Changing a nanobody against a bacterial DUF5615 protein

The target, a bacterial DUF5615 domain-containing protein: MKVYLDDDMDSNVLIGLLEKAGHKVVSPRAAGTRGQTDENHLRYAAEQGFVLLTANAVDFIELHQQWMSRRETHHGILIVYRENNPVQDMTLQEIAQAITRVERSGLGLENSYQNLNFWRGGGQA

The starting nanobody: QVQLQESGGGLVQAGGSLRLSCAASGSSISGDQVGWYRQAPGKQREFVAISFLSRTYYAGSVKGRFTISRDNAKNTVYLQMNSLEPEDTAVYYCNVLTPIGNYWGQGTQVTVSA

Co-folded model of the target and the binder:
């Protein structure tokens, strides 16, 4: 999967885990988009053919709705939901595994947002 | 399959309150992402509120005025709407997102008069 990281997901450990799993990964540091707006991150991902990974659910759901209303398109948004509790939250390895499971499932991501937590530990099946 | 039926819409004066209900059937919604969206005439559907795990999320325009809740034992999702404004006038849709599907109700009309 081609994955663009939002600033809040920009981690060298996560990048390494995703690349080891066979994904193509771009960070805001590598793209020169670090510190830009959420819309600029989504636009970069859309223009470059990437799925966007974020932990900022509200902002990206609102952006998605705005984009659909303006007939703009993107390749998908994967949202990591956090409880702000390290015991309860997905680890970086679980996030990378969940992304691989989404890819292997054949789920269409175009112009949609998905709850990545559903894919923790093999999904909901 | 999840089937969703909204209720509780109606006509209310500005400053008033309404409580929307969404009864789910076919499968338990426990552990799923549940939410409310709305569509005003001539506009695209917009996000209102989401509940997932122990957290709730709100659009900026309704934060502090609306409260999403759920009762998993009754398989039902609620939206408490307070301090209603004419711009809240819309069809309100219940939503359940699962790993295998994105399910929508048929909507309930909310009309807020000045």
């Amino acid at each position: 999967m081609k994955v663009y990281l939002d600033d809040d997901m920009d981690s060298n450990v996560l990048i390494g885990l995703l690349e080891k799993a066979g994904h193509k990964v771009v960070s805001p540091r590598a793209a020169g988009t670090r510190g830009q707006t959420d819309e600029n991150h989504l636009r970069y991902a859309a223009e470059q053919g990437f799925v966007l990974l974020t932990a900022n659910a509200v902002d990206f759901i609102e952006l998605h709705q705005q984009w659909m209303s303006r007939r703009e398109t993107h390749h998908g948004i994967l949202i990591v939901y956090r409880e702000n509790n390290p015991v309860q939250d997905m680890t970086l390895q679980e996030i990378a595994q969940a992304i691989t499971r989404v890819e292997r499932s054949g789920l269409g991501l175009e112009n949609s947002y998905q709850n990545l937590n559903f894919w923790r530990g093999g999904g909901q099946a | 399959q999840v089937q969703l039926q909204e209720s509780g819409g109606g006509l209310v004066q500005a400053g008033g309150s309404l409580r929307l209900s969404c009864a789910a059937s076919g499968s338990s919604i426990s552990g799923d992402q549940v939410g409310w969206y709305r569509q005003a005439p001539g506009k695209q559907r917009e996000f209102v509120a989401i509940s997932f795990l122990s957290r709730t999320y709100y659009a900026g325009s309704v934060k502090g005025r609306f409260t999403i809740s759920r009762d998993n034992a009754k398989n039902t999702v609620y939206l408490q709407m307070n301090s209603l404004e004419p711009e809240d006038t819309a069809v309100y849709y219940c939503n359940v997102l699962t790993p295998i599907g994105n399910y929508w109700g048929q909507g309930t009309q909310v009309t807020v008069s000045a």

Residues are numbered sequentially along each chain, without an antibody numbering scheme. All structures and binding outcomes here were computed, and nothing was measured.

The site combined a helix bearing the target's Val58, Ile61 and Glu62, a loop from Tyr81 to Glu83, and a stretch from Tyr113 to Trp119. The nanobody met the helix largely through its framework and the loop through CDR2, while all three CDRs reached the remaining stretch. Each round altered the current lead, initially the starting nanobody, and was compared with it.

Round 1 logged Phe52→Tyr and Tyr57→His, both in CDR2, and predicted affinity fell sharply. Phe52 had rested against the target's Tyr81, Asn115, Asn117 and Phe118, and Tyr57 against its Ala57, Val58 and Tyr81. The variant had no reliable pose, though the smaller, more polar histidine may have covered that nonpolar patch poorly.

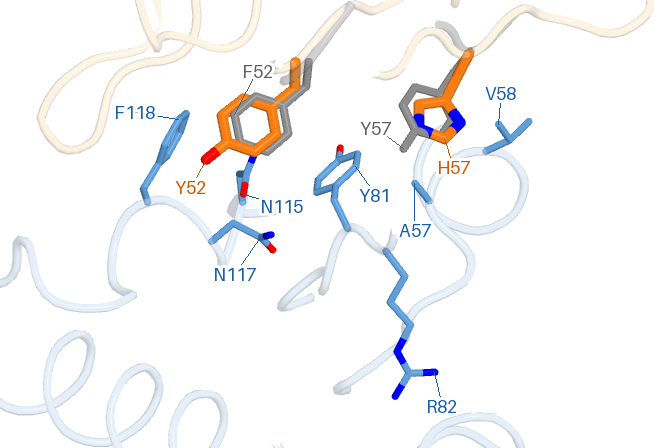
Phe52→Tyr and Tyr57→His near the target's Val58, Tyr81 and Phe118, with old side chains gray, new ones orange and target residues blue. Throughout, dashed lines are the polar contacts of just the one model drawn; some don't hold up in repeat predictions, and the text doesn't count them.

According to the prediction, round 2's Leu53→Lys and Arg55→His made the binder worse at holding the target. In CDR2, Leu53 had leaned on the target's Glu83, and Arg55 had hydrogen-bonded to the backbone of its Arg82. Histidine may have lacked the reach for that bond, but the model could not place this variant with confidence.

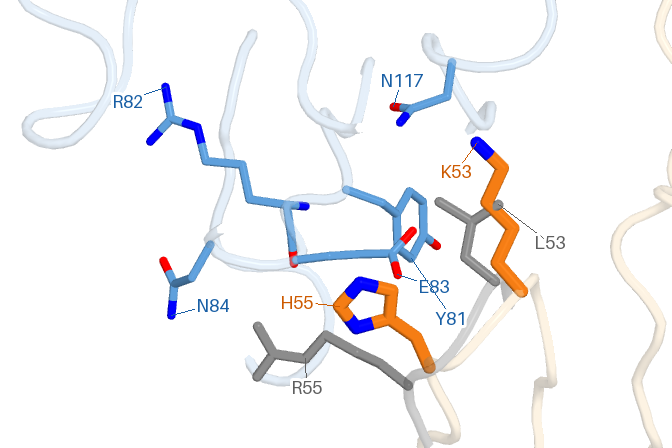
Leu53→Lys and Arg55→His beside the target's Arg82 and Glu83.

In round 3, a quick pass on Ile50→Arg and Ser54→Asp in CDR2 predicted much weaker binding. Ile50 had grazed the target's Ile61, while Ser54 had hydrogen-bonded to its Glu83 through both backbone and side chain. No dependable pose emerged. Aspartate could have repelled the glutamate, and arginine could have crowded a largely nonpolar spot.

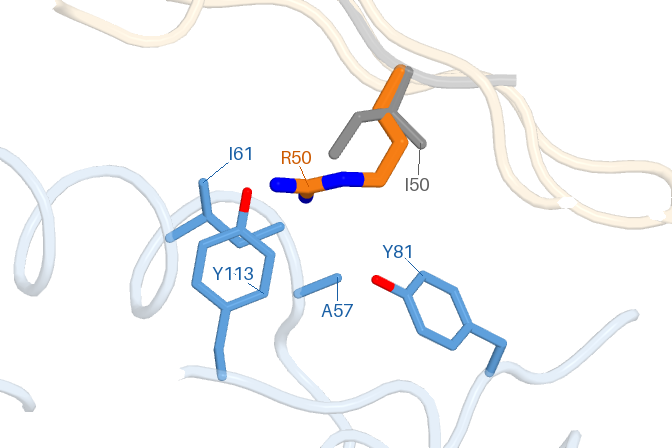
Ile50→Arg overlaid on the lead's pose, near the target's Ile61 and Tyr81.

Round 4 logged Phe52→Glu and Tyr58→Asn, with a steep drop in predicted affinity. The binder's Tyr58, in CDR2, had only brushed the target's Val58. The pose became uncertain, plausibly because a charged side chain had replaced the ring lying against the target's Tyr81 and Phe118.

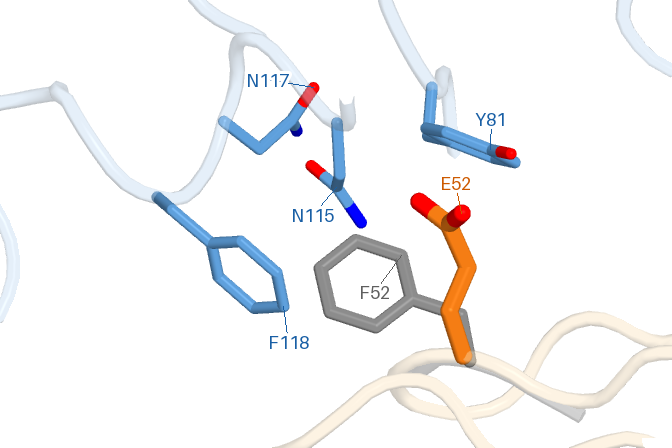
Phe52→Glu overlaid on the lead's pose, among the target's Tyr81, Asn115, Asn117 and Phe118.

By round 5's prediction, Gln33→Leu and Tyr57→His left the binder far worse at holding the target. Gln33 in CDR1 had made hydrogen bonds to the target's Tyr81 and Asn115, which a leucine side chain cannot form. With His57 also present and no trustworthy pose, the causes could not be separated.

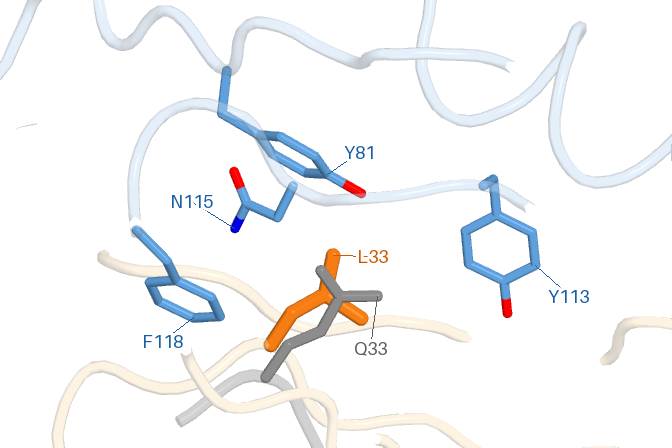
Gln33→Leu near the target's Tyr81, Tyr113 and Asn115.

A quick pass on Asp32→Leu and Phe52→Tyr in round 6 predicted much stronger binding. In CDR1, Asp32 had hardly reached the target's Phe118, whereas Leu32 packed against it, a natural pairing of nonpolar groups. Tyr52 kept the same neighbors as phenylalanine. The binder's Gln33 also settled against the target's Tyr81, and framework Gln44 met the target's Gln66 and hydrogen-bonded to its Ser69. Both changes entered the current lead. Since Tyr52 was tolerated here, His57 looked the likelier problem in round 1.

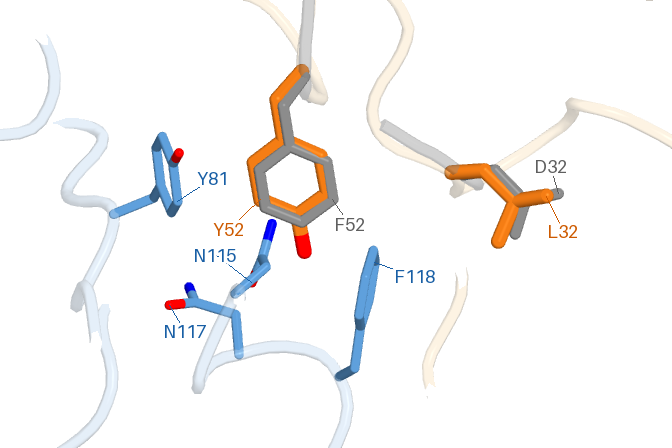
Asp32→Leu and Phe52→Tyr near the target's Tyr81, Asn115 and Phe118.

Round 7 logged Tyr52→Asp and Pro99→Leu, and predicted affinity worsened greatly. Pro99 in CDR3 had lain against the target's Phe118 and Trp119. The variant could not be placed reliably. Losing the ring at 52 may have sufficed, though removing proline could also have loosened CDR3.

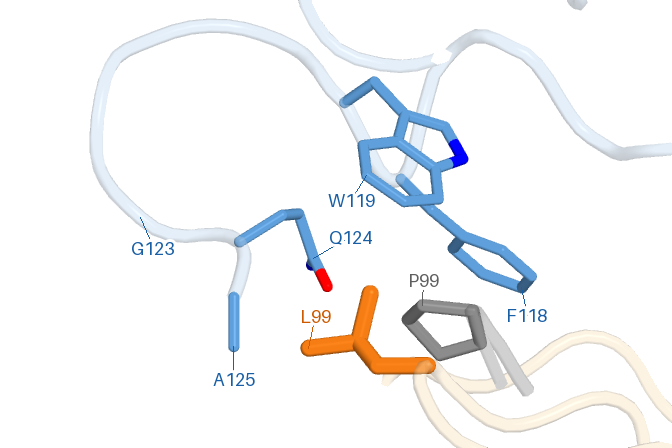
Pro99→Leu overlaid on the lead's pose, beside the target's Phe118 and Trp119.

In round 8, Ser54→Gly and Tyr57→Arg were predicted to make the binder's hold far poorer. Glycine removed the hydroxyl available to the target's Glu83, and arginine put a flexible, charged chain where a ring had covered its Val58 and Tyr81. Either could explain the lack of a convincing pose.

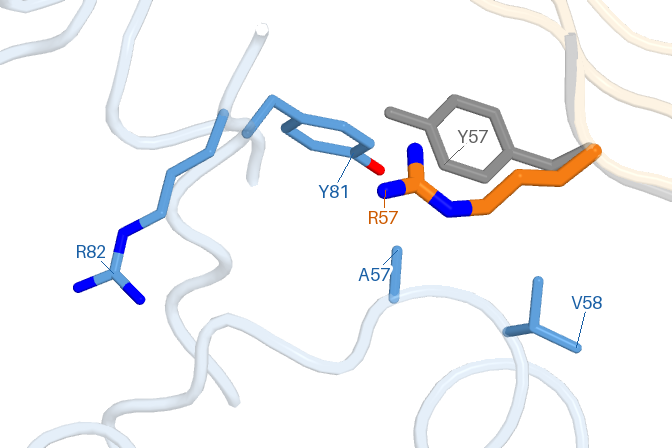
Tyr57→Arg overlaid on the lead's pose, near the target's Val58, Tyr81 and Arg82.

Round 9's quick pass on Gly31→Leu and Pro99→Tyr predicted serious harm to binding. Leu31 in CDR1 only skimmed the target's Phe118, as glycine had, along with its Gln124. Tyr99 kept proline's contacts with the target's Phe118 and Trp119 and added Gln124 and Ala125. These contacts did not explain the loss. Glycine and proline both have unusual backbone preferences, so loop shape may have suffered.

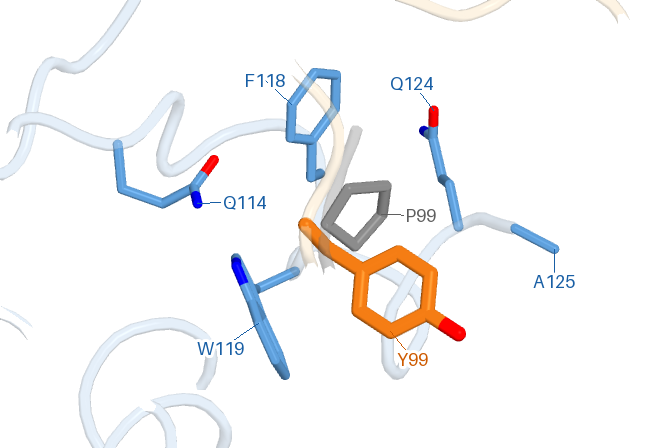
Pro99→Tyr beside the target's Phe118, Trp119, Gln124 and Ala125.

Round 10 logged Tyr52→Leu and Arg55→Gly, and computed affinity fell a long way. Leucine kept position 52 nonpolar but lacked a flat ring, while glycine removed the side chain that had lain along the target's Glu83 and reached its Arg82 backbone. No clear pose remained to show which mattered more.

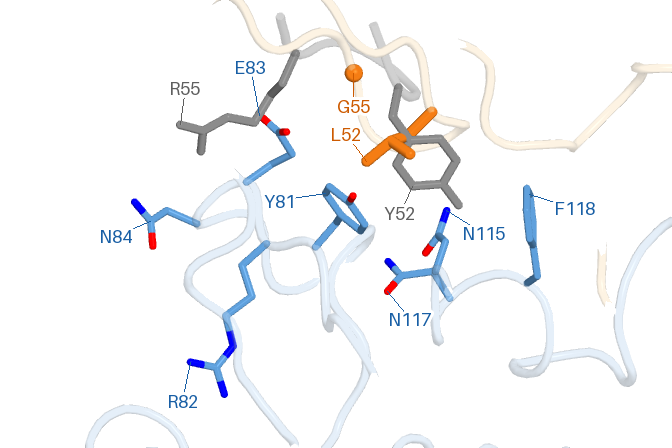
Tyr52→Leu and Arg55→Gly near the target's Tyr81, Arg82, Glu83 and Phe118.

According to round 11's prediction, Tyr52→Thr and Arg55→Lys made the binder much worse at holding the target. The pose was again unresolved. Threonine was probably too small to span the target's Tyr81 and Phe118, and lysine kept arginine's charge without its broad hydrogen-bonding head.

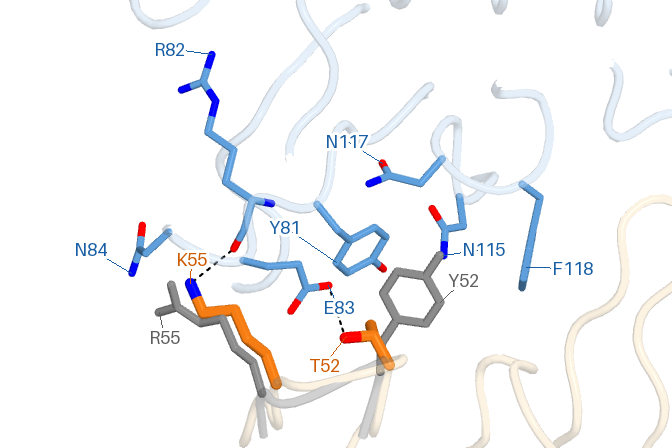
Tyr52→Thr and Arg55→Lys near the target's Tyr81, Arg82, Glu83 and Phe118.

A quick pass on Gln33→Glu and Ile100→Tyr in round 12 predicted better binding. Glu33 retained the hydrogen bonds to the target's Tyr81 and Asn115 and added one to its Tyr113, consistent with a carboxylate accepting bonds from surrounding donors. In CDR3, Ile100 had made no lasting contact, while Tyr100 lightly touched the target's Trp119, Gln124 and Ala125. The binder's Pro99 also gained a backbone hydrogen bond to the target's Gln114. The pair was carried forward.

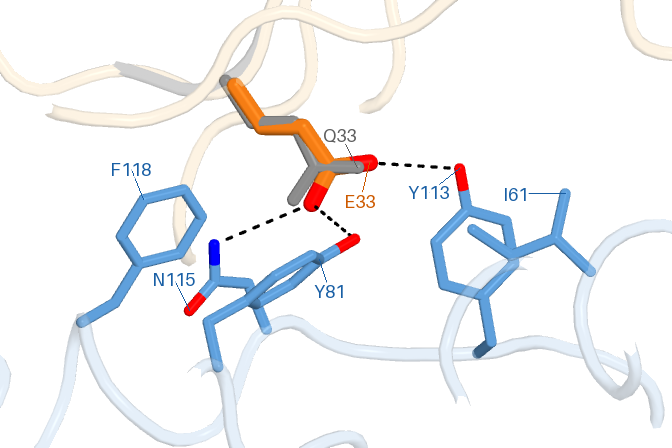
Gln33→Glu among the target's Tyr81, Tyr113 and Asn115.

Round 13 logged Ile50→Leu and Tyr52→Phe, and predicted affinity improved. Ile50 had been packing against the target's Ile61, whereas the differently branched Leu50 lay against its Tyr81. Phe52 kept tyrosine's partners, suggesting that the ring mattered more than the hydroxyl. Neither change could be credited alone, and both joined the current lead.

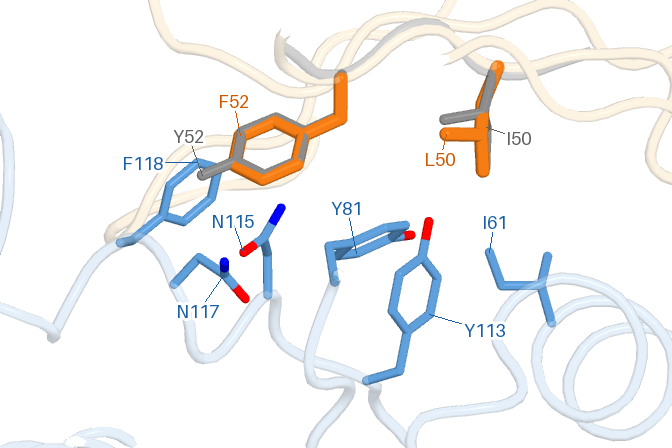
Ile50→Leu and Tyr52→Phe near the target's Ile61, Tyr81 and Phe118.

In round 14, the model had Ser54→Ala and Thr98→Tyr weakening the binder's hold. Ala54 lost serine's hydrogen bonds to the target's Glu83, the likeliest cause. In CDR3, Tyr98 merely brushed the target's Gln114 and Phe118, as threonine had. A new contact between the binder's Tyr100 and the target's Leu107 did not make up the difference.

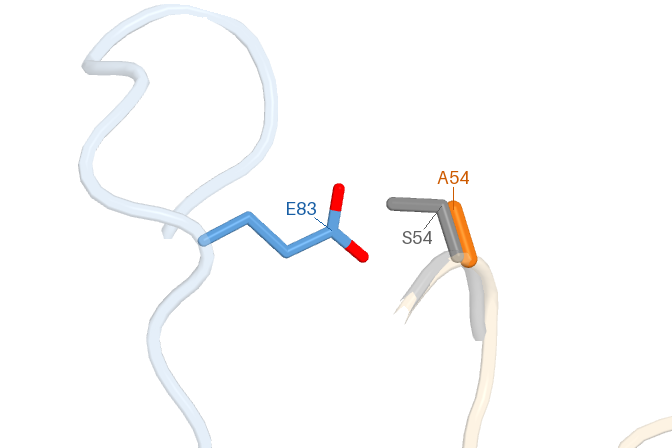
Ser54→Ala beside the target's Glu83.

Round 15's quick pass on Leu50→Glu and Tyr57→Arg predicted far weaker binding. Both original side chains had packed against the target's Tyr81, and Tyr57 against its Val58 too. Charges probably suited that surface badly, although there was no reliable pose to inspect.

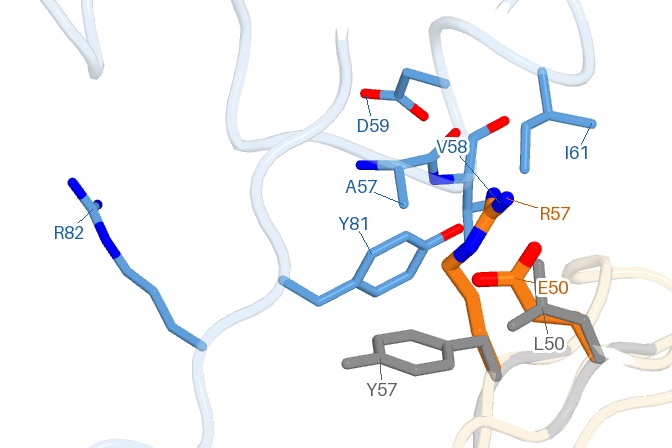
Leu50→Glu and Tyr57→Arg overlaid on the lead's pose, near the target's Val58, Ile61 and Tyr81.

Round 16 logged Glu33→Gln and Arg55→Asn, and predicted affinity declined. Gln33 lost the hydrogen bond to the target's Tyr113 and the packing against its Tyr81. The shorter Asn55 still bonded to the target's Arg82 backbone but lost arginine's hydrogen bond to Glu83. The binder's Leu32 and Leu50 also slipped from the target's Phe118 and Tyr81, respectively. The result echoed round 12 in favoring glutamate at 33, without isolating it.

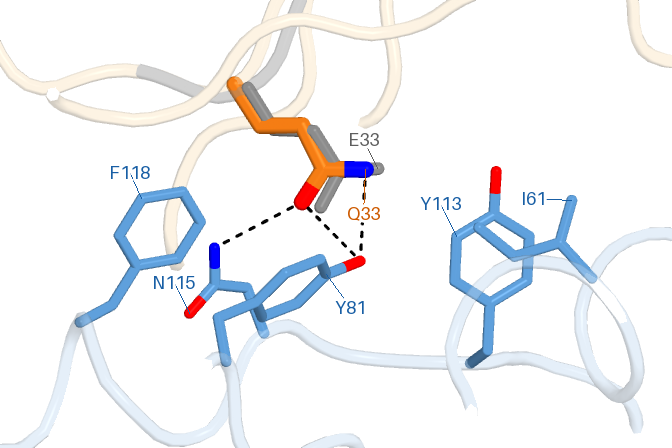
Glu33→Gln near the target's Tyr81, Tyr113 and Asn115.

According to the prediction for round 17, Leu97→Tyr and Tyr100→Leu made the binder worse at holding the target. In CDR3, Leu97 had sat against the target's Tyr113 and Phe118. Tyr97 left Tyr113 and formed hydrogen bonds to the target's Gln114 and Asn115 backbone, while Leu100 gave up tyrosine's contact with its Ala125. The binder's Glu33 and Leu50 stopped packing against the target's Tyr81, and Pro99 lost its bond to the target's Gln114.

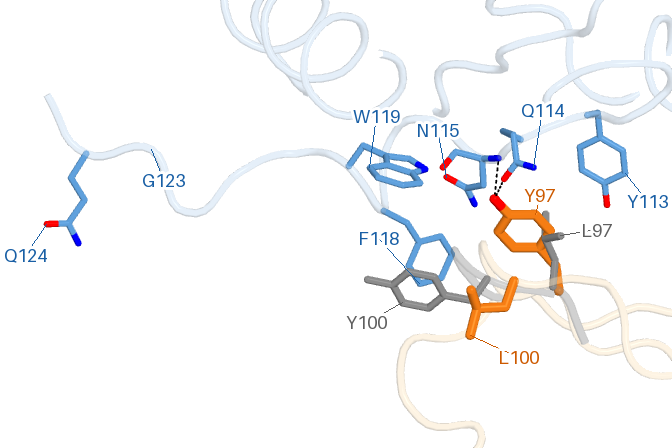
Leu97→Tyr and Tyr100→Leu near the target's Tyr113, Gln114, Asn115 and Phe118.

A quick pass on Leu53→Pro and Arg55→Lys in round 18 predicted a large loss of binding. Both original residues had lain against the target's Glu83, and the variant had no credible pose. Proline may have distorted CDR2, and lysine may have failed to reproduce arginine's hydrogen bonds.

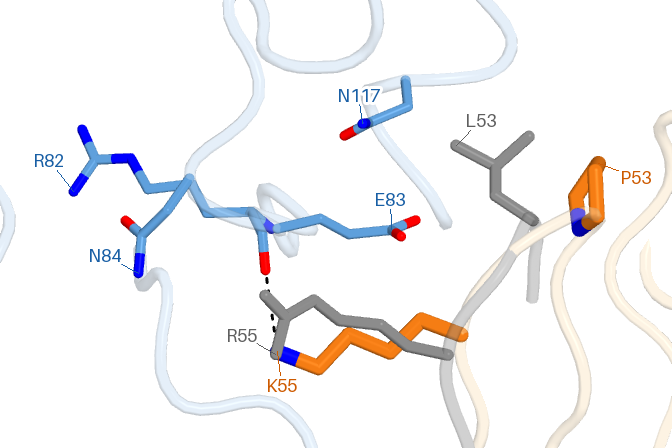
Leu53→Pro and Arg55→Lys beside the target's Arg82 and Glu83.

Round 19 logged Leu53→Gly and Leu97→Tyr, and predicted affinity worsened. Gly53 scarcely reached the target's Glu83. Tyr97 made the same new bonds as in round 17, and again the binder lost Glu33's packing against the target's Tyr81 and Pro99's bond to its Gln114. Framework Tyr37 also parted from the target's Ile61. The repeated losses suggested that the bulkier Tyr97 gained bonds at its neighbors' expense.

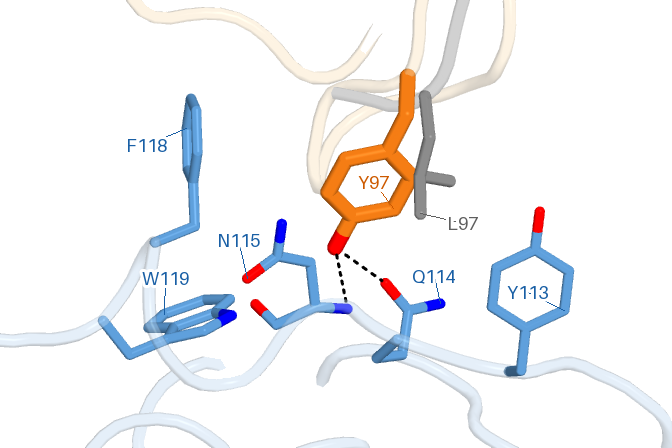
Leu97→Tyr near the target's Tyr113, Gln114, Asn115 and Phe118.

The best design overall was the lead from round 13, with a confidently modelled interface and far better predicted binding than the start. It carried Asp32→Leu, Gln33→Glu, Ile50→Leu and Ile100→Tyr, with position 52 back at phenylalanine.

Its sequence: QVQLQESGGGLVQAGGSLRLSCAASGSSISGLEVGWYRQAPGKQREFVALSFLSRTYYAGSVKGRFTISRDNAKNTVYLQMNSLEPEDTAVYYCNVLTPYGNYWGQGTQVTVSA

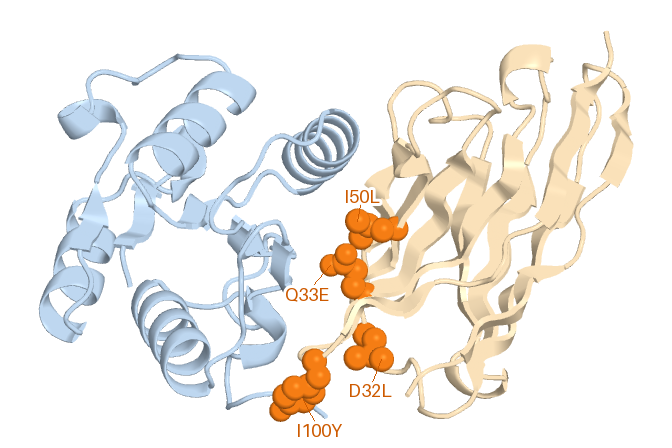
The whole final complex, with the target pale blue, the binder pale orange and side chains that differ from the start shown as orange spheres.

Because changes came in pairs, the preference at any one position remained an inference. The predictions favored nonpolar cover for the target's Tyr81 and Phe118: an aromatic ring at binder position 52, tyrosine at 57, leucine at 32, 50 and 97, and proline at 99. They also favored well-matched polar partners, with Glu33 bonding to the target's Tyr81, Tyr113 and Asn115, and Ser54 and Arg55 holding its Arg82–Glu83 loop alongside Leu53. The binder's Tyr100 touched the target's Ala125, while framework Tyr37, Gln44 and Phe47, never varied, lined the target's helix.

The predictions disfavored designs that put charge at binder positions 50, 52 or 57, gave up the ring at 52 or the tyrosine at 57, or replaced Leu53, Ser54, Arg55 or Pro99. They also argued against tyrosine at 97 or 99, where added contacts came with weaker predicted binding.